User: How can an antibody grip a patch of strands and loops where exposed aromatic and aliphatic side chains sit among acids and arginines? The target is a bacterial head-tail adaptor protein.

Target sequence: MPAFSGALDLLFADPNLAQEAWHRDSEGQFTRIRIIMRRNDDVTTFGAARLVSETLRFDVRVSELPAPRPDEQILLGEETFLIQGEPIRDRERLIWTIEAAPA

Starting antibody Fv: VH: QVQLVQSGAEVRKPGASVKVSCKASGDTISNTMASWVRQAPGQGLEWMGGILLGGDFTNYAQAFQGRVTITANESTSTAYMELSSLRSEDTAIYYCARLGSYSPYQEYWGAGTLVTVSS VL: DIQMTQSPSTLSASIGDRVTITCRASEGVSKYLAWYQQKPGKAPKLLIYKASTLQSGAPSRFSGSGSGTDFTLTISSLQPDDFATYYCQQEKSLPETFGGGTKLEIK

The two are predicted to dock like this:
Amino acid sequence: MPAFSGALDLLFADPNLAQEAWHRDSEGQFTRIRIIMRRNDDVTTFGAARLVSETLRFDVRVSELPAPRPDEQILLGEETFLIQGEPIRDRERLIWTIEAAPA
Amino acid sequence: QVQLVQSGAEVRKPGASVKVSCKASGDTISNTMASWVRQAPGQGLEWMGGILLGGDFTNYAQAFQGRVTITANESTSTAYMELSSLRSEDTAIYYCARLGSYSPYQEYWGAGTLVTVSS
Amino acid sequence: DIQMTQSPSTLSASIGDRVTITCRASEGVSKYLAWYQQKPGKAPKLLIYKASTLQSGAPSRFSGSGSGTDFTLTISSLQPDDFATYYCQQEKSLPETFGGGTKLEIK
Repeated sequence: MPAFSGALDLLFADPNLAQEAWHRDSEGQFTRIRIIMRRNDDVTTFGAARLVSETLRFDVRVSELPAPRPDEQILLGEETFLIQGEPIRDRERLIWTIEAAPA
Repeated sequence: QVQLVQSGAEVRKPGASVKVSCKASGDTISNTMASWVRQAPGQGLEWMGGILLGGDFTNYAQAFQGRVTITANESTSTAYMELSSLRSEDTAIYYCARLGSYSPYQEYWGAGTLVTVSS
Repeated sequence: DIQMTQSPSTLSASIGDRVTITCRASEGVSKYLAWYQQKPGKAPKLLIYKASTLQSGAPSRFSGSGSGTDFTLTISSLQPDDFATYYCQQEKSLPETFGGGTKLEIK
């Protein structure tokens, strides 16, 4: 557990893998979090053009965000996203995988 | 107790820019959005944009996209709003506020900064 | 941007009246709706958040109701201090837009 969570913390500290975002809960409280983006496998890039996905899929540590819920906000860059469906927690209870769509 | 202190009144000509500051004094408010809201004479409230302190998230209302820039200096607890390409209809009182945290509630408003745009 | 429509824009009422003010969102905002009171020359002051939760220090004669797109602010028995302009604001998504306001005047 300690060695596994320590390696995880290094991944989320890596600026090439993780980025800053904010979560706003249903009571309006903002929490700074670090997220690791996952690619949306429904979108294919051809040539120099890219298709913009409407849905974000990302990981965040449970230690940073203990209780994310559907319809709560994720603020990233200049955009607001709403959590779609129930966040998925891994078996070790260390990571949430979250899908969010533009608000 | 937190107090939001805004910079003084401004007069500008059409086409110019204006930058208004808003400094928080007292307790630190690290988990709120610094928002800018304006009110033209005799008119309603208009949300212009906001920034989460640290400068890593901003959002602007569609009507101001491309003309407004909101920045913050976290070490001085100061937010800034700059509005460019001013028009006479931009004459208004510009409020800074800390909004959107309800439990415990932490709503604070500045006293407003009058910006007058005239030829 | 979510558009917020308040009605009426002006309301005349007497002390002791029950007053209702409505706010309609252009799309669902769930419970993320706040009500503000503003008096001339002053910044707005929060009365109600999350559609129906009374802000600490706000008079109990104020109440809010609604969810989704339709919201109501109610003053159960109007007092002299209540003559002001009232604004709703949605807080579901940025930009957090305001309604056009309702000016409550003495009849």

Reply: It has to cover the greasy surface while giving nearby polar groups partners. All structures and binding outcomes here are computed, not measured. Numbering runs sequentially along each chain; binder residues carry HC (heavy) or LC (light), and unprefixed residues are the target's.

User: Does LC E91→T favour binding or disfavour it?

Reply: Neither, the prediction suggests. In CDR-L3, LC E91 hydrogen-bonds to Q73 through its backbone, whereas threonine only brushes R24. HC Y60 and HC Q65 gain contacts with E78 while HC Y102 loses its backbone bond to E27, perhaps an even trade. The starting design remains the current lead.

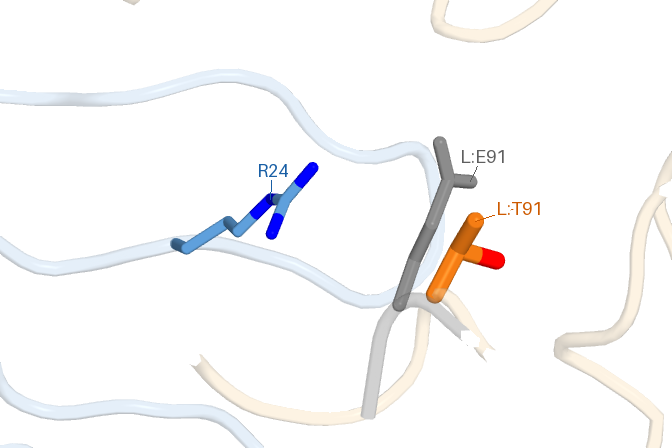
LC E91→T beside R24, with old side chains gray, new ones orange and target residues blue. Each close-up shows one of several predicted models, with close polar atoms joined by dashes; the text goes by what most predictions agree on, which may be fewer bonds.

User: Does LC E96→W tend to improve binding or spoil it?

Reply: It is predicted to spoil it. This CDR-L3 glutamate forms a salt bridge with R24, and with tryptophan no reliable pose emerges. The bulky indole may fit poorly there, so the edit is dropped.

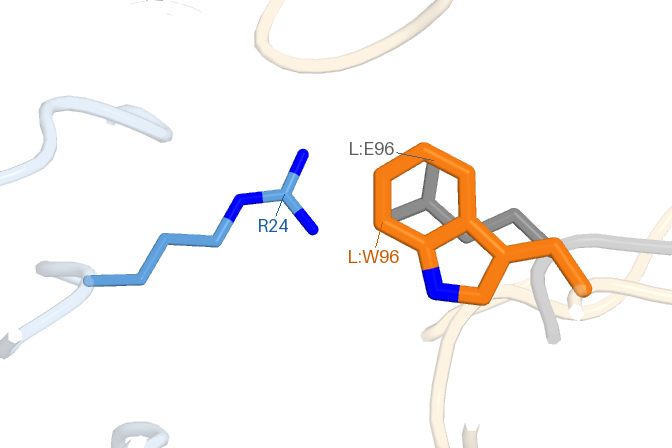
LC E96→W beside R24.

User: After LC E96→Y, how well does the antibody bind?

Reply: Probably better than before, as modelled. The salt bridge gives way to hydrogen bonds with both R24 and Q73, while HC L99 settles against R24 and HC S101 bonds to the E27 backbone. Tyrosine's hydroxyl, which tryptophan lacks, may let it serve two polar partners. This becomes the current lead.

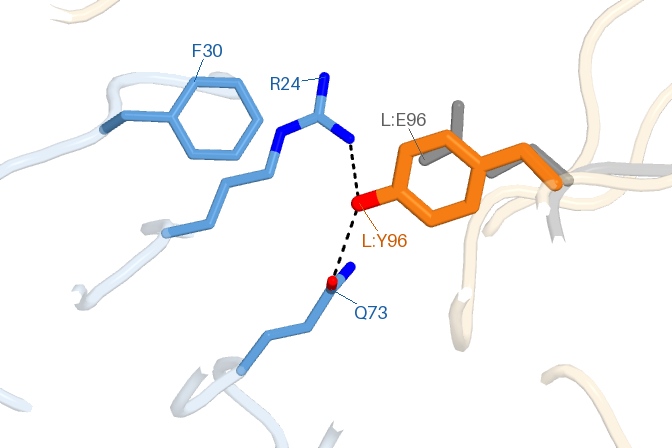
LC E96→Y with R24, F30 and Q73.

User: Does HC L53→Y/HC F57→A favour binding?

Reply: The prediction disfavours it. In CDR-H2, HC position 53 only grazes W22 either way. HC F57 lies across L75 through E78, a surface alanine hardly reaches, and HC L99 also leaves R24. Losing the ring is the likelier cause, though the pairing leaves that open. Neither edit stays.

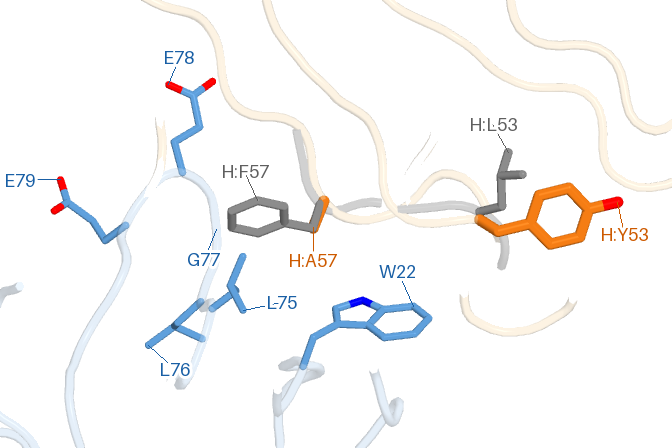
HC L53→Y/HC F57→A with W22 and L75 through E79.

User: Does HC G54→A/HC G55→D improve binding or spoil it?

Reply: It is expected to spoil it badly. In CDR-H2, HC G54 bonds to R32 through its backbone, and HC G55 skims E20, W22 and R32. Neither replacement holds a steady contact, the pose shifts, and HC F57 loses L76 and E78. The loop may need glycine's compactness or flexibility, so both glycines remain.

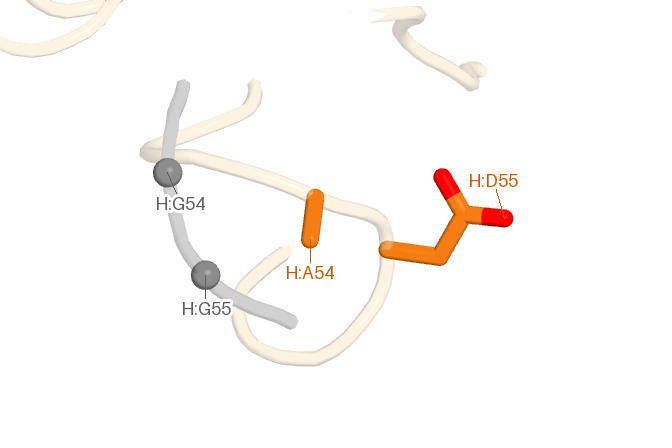
HC G54→A/HC G55→D, with the old binder laid onto the new pose and no target residue close enough to draw.

User: After HC G54→A alone, how well does it bind?

Reply: Probably far less well. The glycine's backbone bond to R32 is replaced by a model with no dependable pose. One methyl group suffices for this predicted loss, perhaps by restricting the loop's shape. The current lead stands.

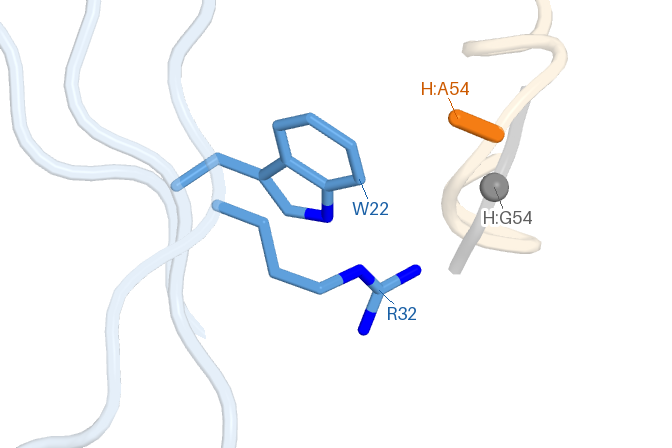
HC G54→A with W22 and R32.

User: Is HC Y102→R favourable or unfavourable?

Reply: Favourable, by prediction. The CDR-H3 tyrosine rests on E27 and G28, with a backbone bond to E27; arginine instead bonds to Q29 through its backbone. HC Y105 gains R24 and G28, and LC K50 packs against E27, although the contacts of HC L99 with R24 and HC S101 with E27 go. The arginine shows no salt bridge, so the benefit may come from the loop resettling. This is now the current lead.

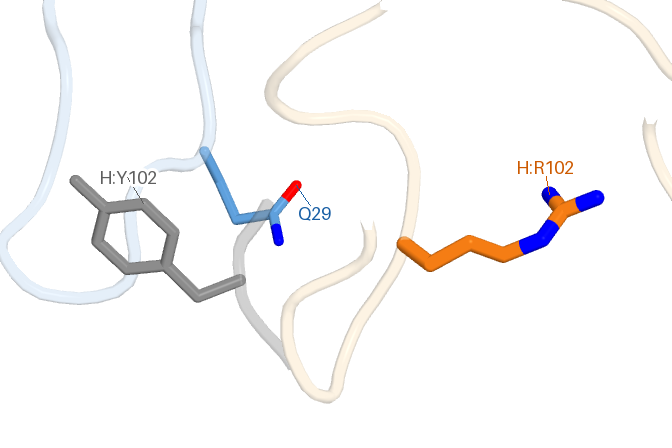
HC Y102→R beside Q29, with the old binder laid onto the new pose.

User: Does LC E27→N tend to help or harm binding?

Reply: It seems to do neither in the model. This CDR-L1 glutamate only brushes A103, and asparagine makes no lasting contact, so little appears to be at stake. The edit is not kept.

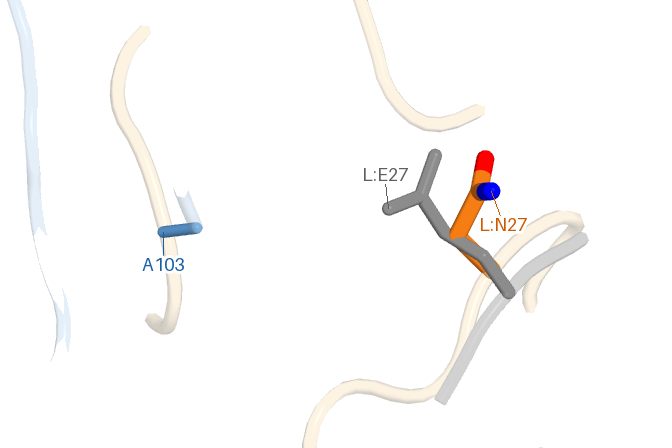
LC E27→N beside A103.

User: How well does it bind after HC G55→L/HC G100→F?

Reply: Far less well, the model suggests. HC G55 lies lightly against E20, W22 and R32, and HC G100 in CDR-H3 against G28 through F30. The pair yields no trustworthy pose. Either large side chain could crowd the target, and both are discarded.

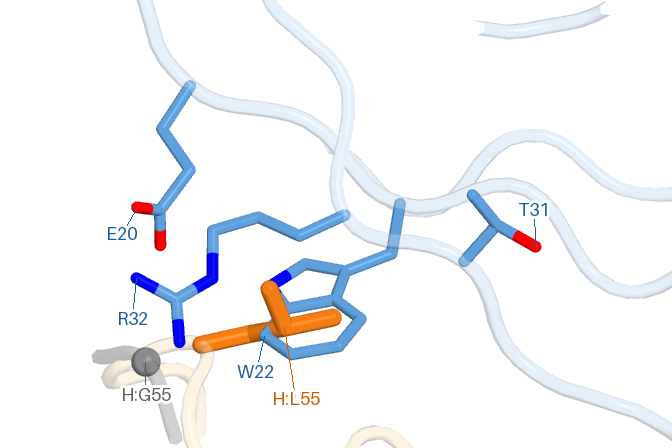
HC G55→L near E20, W22, T31 and R32, with the variant laid onto the earlier pose.

User: Does HC T32→F/LC Y96→S favour binding or disfavour it?

Reply: It strongly disfavours predicted binding. HC T32 in CDR-H1 just reaches F30, while LC Y96 bonds to R24 and Q73; afterwards the pose is uncertain. Serine may be too short for those bonds, or phenylalanine too large for its place. The current lead is unchanged.

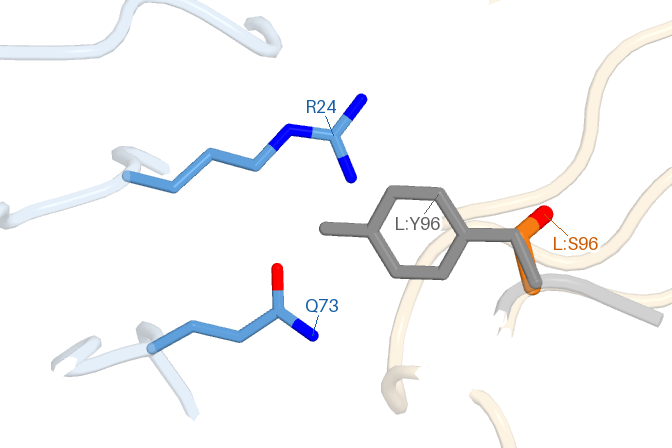
LC Y96→S with R24 and Q73.

User: Would HC L52→W/HC G54→L improve binding or spoil it?

Reply: It is predicted to spoil it severely. HC L52 in CDR-H2 nestles against W22 and F30, and HC G54 bonds to R32, but the variant has no convincing pose. Since even alanine is costly at HC position 54, tryptophan cannot be judged separately. Both edits are dropped.

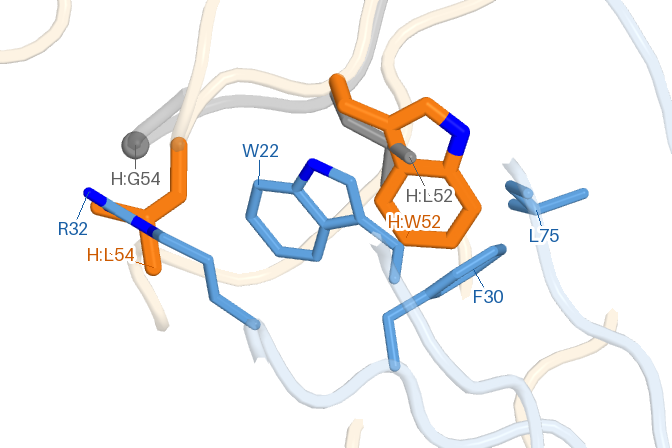
HC L52→W/HC G54→L near W22, F30, R32 and L75, with the variant laid onto the earlier pose.

User: After HC G55→A, how well does it bind?

Reply: Probably less well. Alanine packs against W22, where glycine only skims E20, W22 and R32. That added contact does not explain the predicted loss; strain in the loop might. Glycine stays.

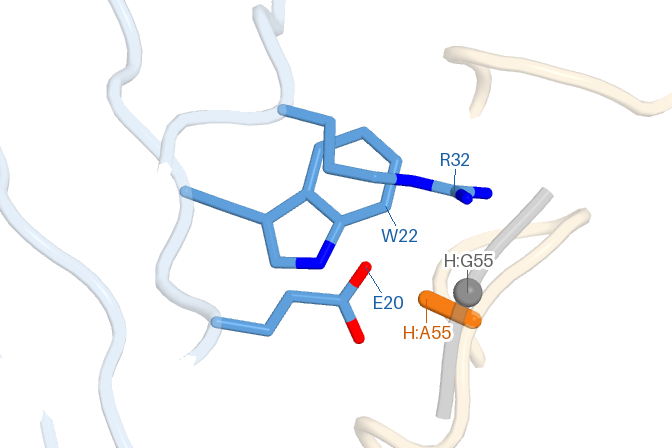
HC G55→A with E20, W22 and R32.

User: Does LC E91→T/LC S93→L favour binding?

Reply: It favours it in the prediction. In the current lead, LC E91 has a salt bridge to R24 and a backbone bond to Q73; threonine bonds to R24 through its backbone. Nearby, LC S93 packs against T80 and A103, while leucine only grazes them and Q73. HC L99 takes over F30 from HC M33, HC P104 meets R24 as HC Y105 withdraws, and HC R102 adds a bond to Q29.

The gain may lie in this repacking. LC E91→T alone made little difference on the starting design, but the background has changed, so neither edit can claim the credit. Both enter the current lead.

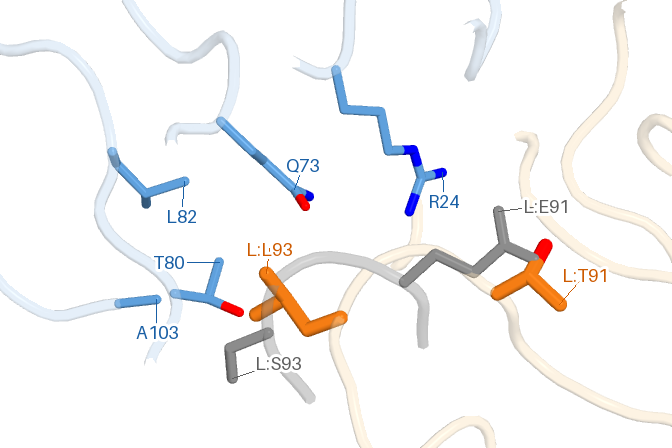
LC E91→T/LC S93→L with R24, Q73, T80, L82 and A103.

User: Does HC F57→T/LC K92→W tend to improve binding or spoil it?

Reply: It tends to spoil it, as modelled. Threonine trades the ring's cover of L75 through E78 for a hydrogen bond to E20. In CDR-L3, tryptophan keeps lysine's backbone bond to Q73 and reaches L82, but loses the bond to R24. HC R102 and HC P104 also lose contacts. The additions apparently cannot repay the losses, and neither edit is kept.

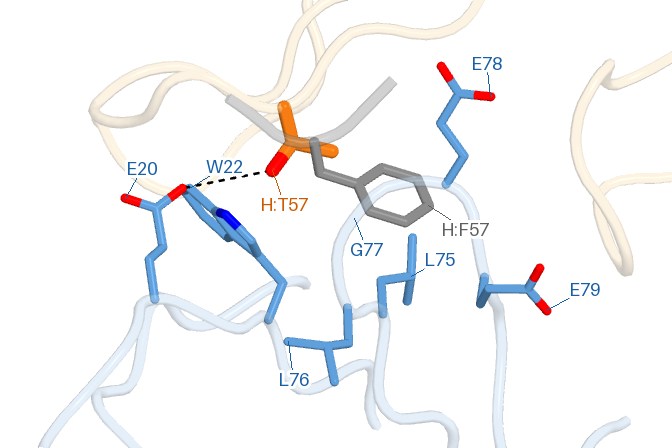
HC F57→T with E20, W22 and L75 through E79.

User: After HC G54→A on the current lead, how well does it bind?

Reply: Probably less well, although a pose survives here. Alanine presses against R32 instead of hydrogen-bonding to it. HC D56 swaps E20 for W22 and a salt bridge with R32, HC T58 bonds to G77, and HC R102 loses a bond to Q29. The rearranged loop seems a poorer fit despite its new bonds, so glycine remains.

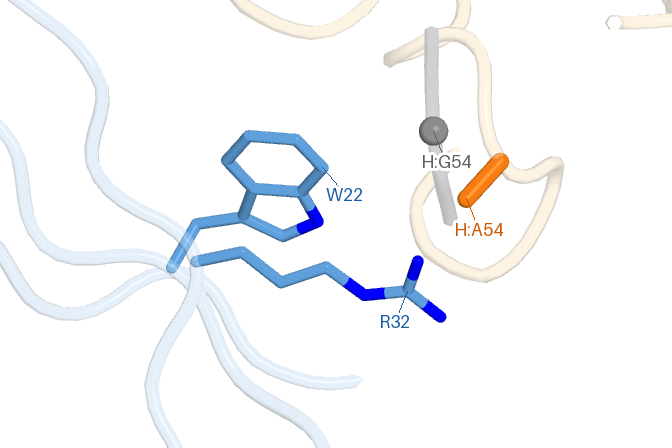
HC G54→A with W22 and R32.

User: Does HC G54→A/HC S103→I favour binding or disfavour it?

Reply: It is predicted to disfavour it. Alanine loses the R32 bond, and HC D56 again turns to W22. In CDR-H3, serine's light touch on E27 and G28 disappears with isoleucine, as do contacts from HC R102 and HC P104. Alanine alone already costs something, so isoleucine's share is unclear. Both are set aside.

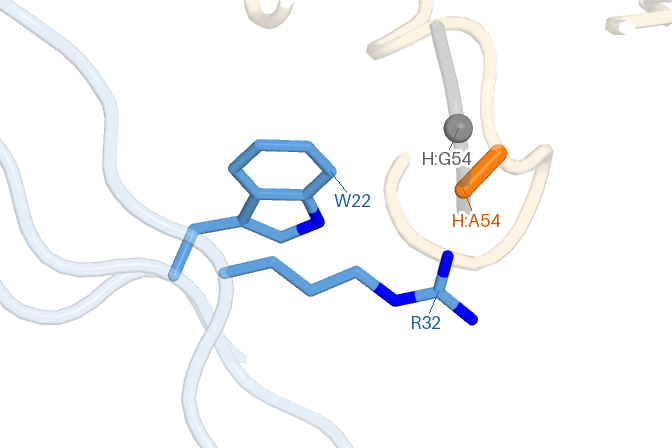
HC G54→A with W22 and R32.

User: Does HC N31→T/HC F57→L help binding or harm it?

Reply: It is expected to harm it greatly. HC N31 in CDR-H1 rests on W22, a contact threonine loses. Leucine reaches W22 and L75 but leaves L76 through E78 uncovered, and HC D56 and HC R102 each lose a bond. Hydrophobicity may not replace a broad ring, though either edit could be responsible. Neither is kept.

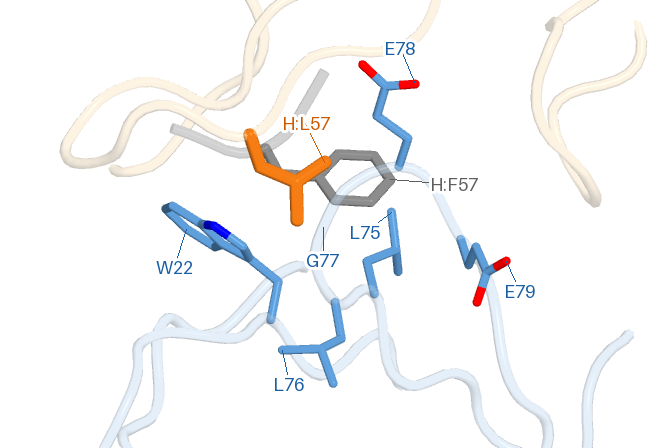
HC F57→L with W22 and L75 through E79.

User: Which design comes out best, and what does this target want?

Reply: The best carries HC Y102→R/LC E91→T/LC S93→L/LC E96→Y. It is predicted to bind far better than the start, with a confidently modelled interface.

Final sequence: VH: QVQLVQSGAEVRKPGASVKVSCKASGDTISNTMASWVRQAPGQGLEWMGGILLGGDFTNYAQAFQGRVTITANESTSTAYMELSSLRSEDTAIYYCARLGSRSPYQEYWGAGTLVTVSS VL: DIQMTQSPSTLSASIGDRVTITCRASEGVSKYLAWYQQKPGKAPKLLIYKASTLQSGAPSRFSGSGSGTDFTLTISSLQPDDFATYYCQQTKLLPYTFGGGTKLEIK

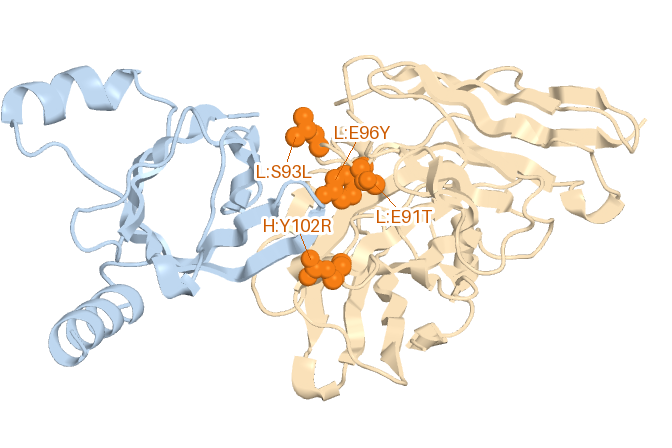
The whole final complex, with the target pale blue, the binder pale orange and side chains that differ from the start as orange spheres.

The predictions favour hydrophobic cover of W22 and F30, supplied by HC L52 and HC L99 with HC N31 alongside, and a broad ring at HC F57 over L75 through E78. Around R24 they favour hydrogen bonds, from LC Y96 and the backbones of LC T91 and LC K92, with leucine accompanying them at LC position 93. HC R102 engages Q29, LC K50 pairs with E27, and HC N59 and HC Q65 bond to E78.

The clearest thing to avoid is a side chain at HC G54 or HC G55, where even alanine lowers predicted binding. Tryptophan at LC position 96 is also disfavoured, as is every design with a smaller residue at HC position 57, although those all carry a second edit.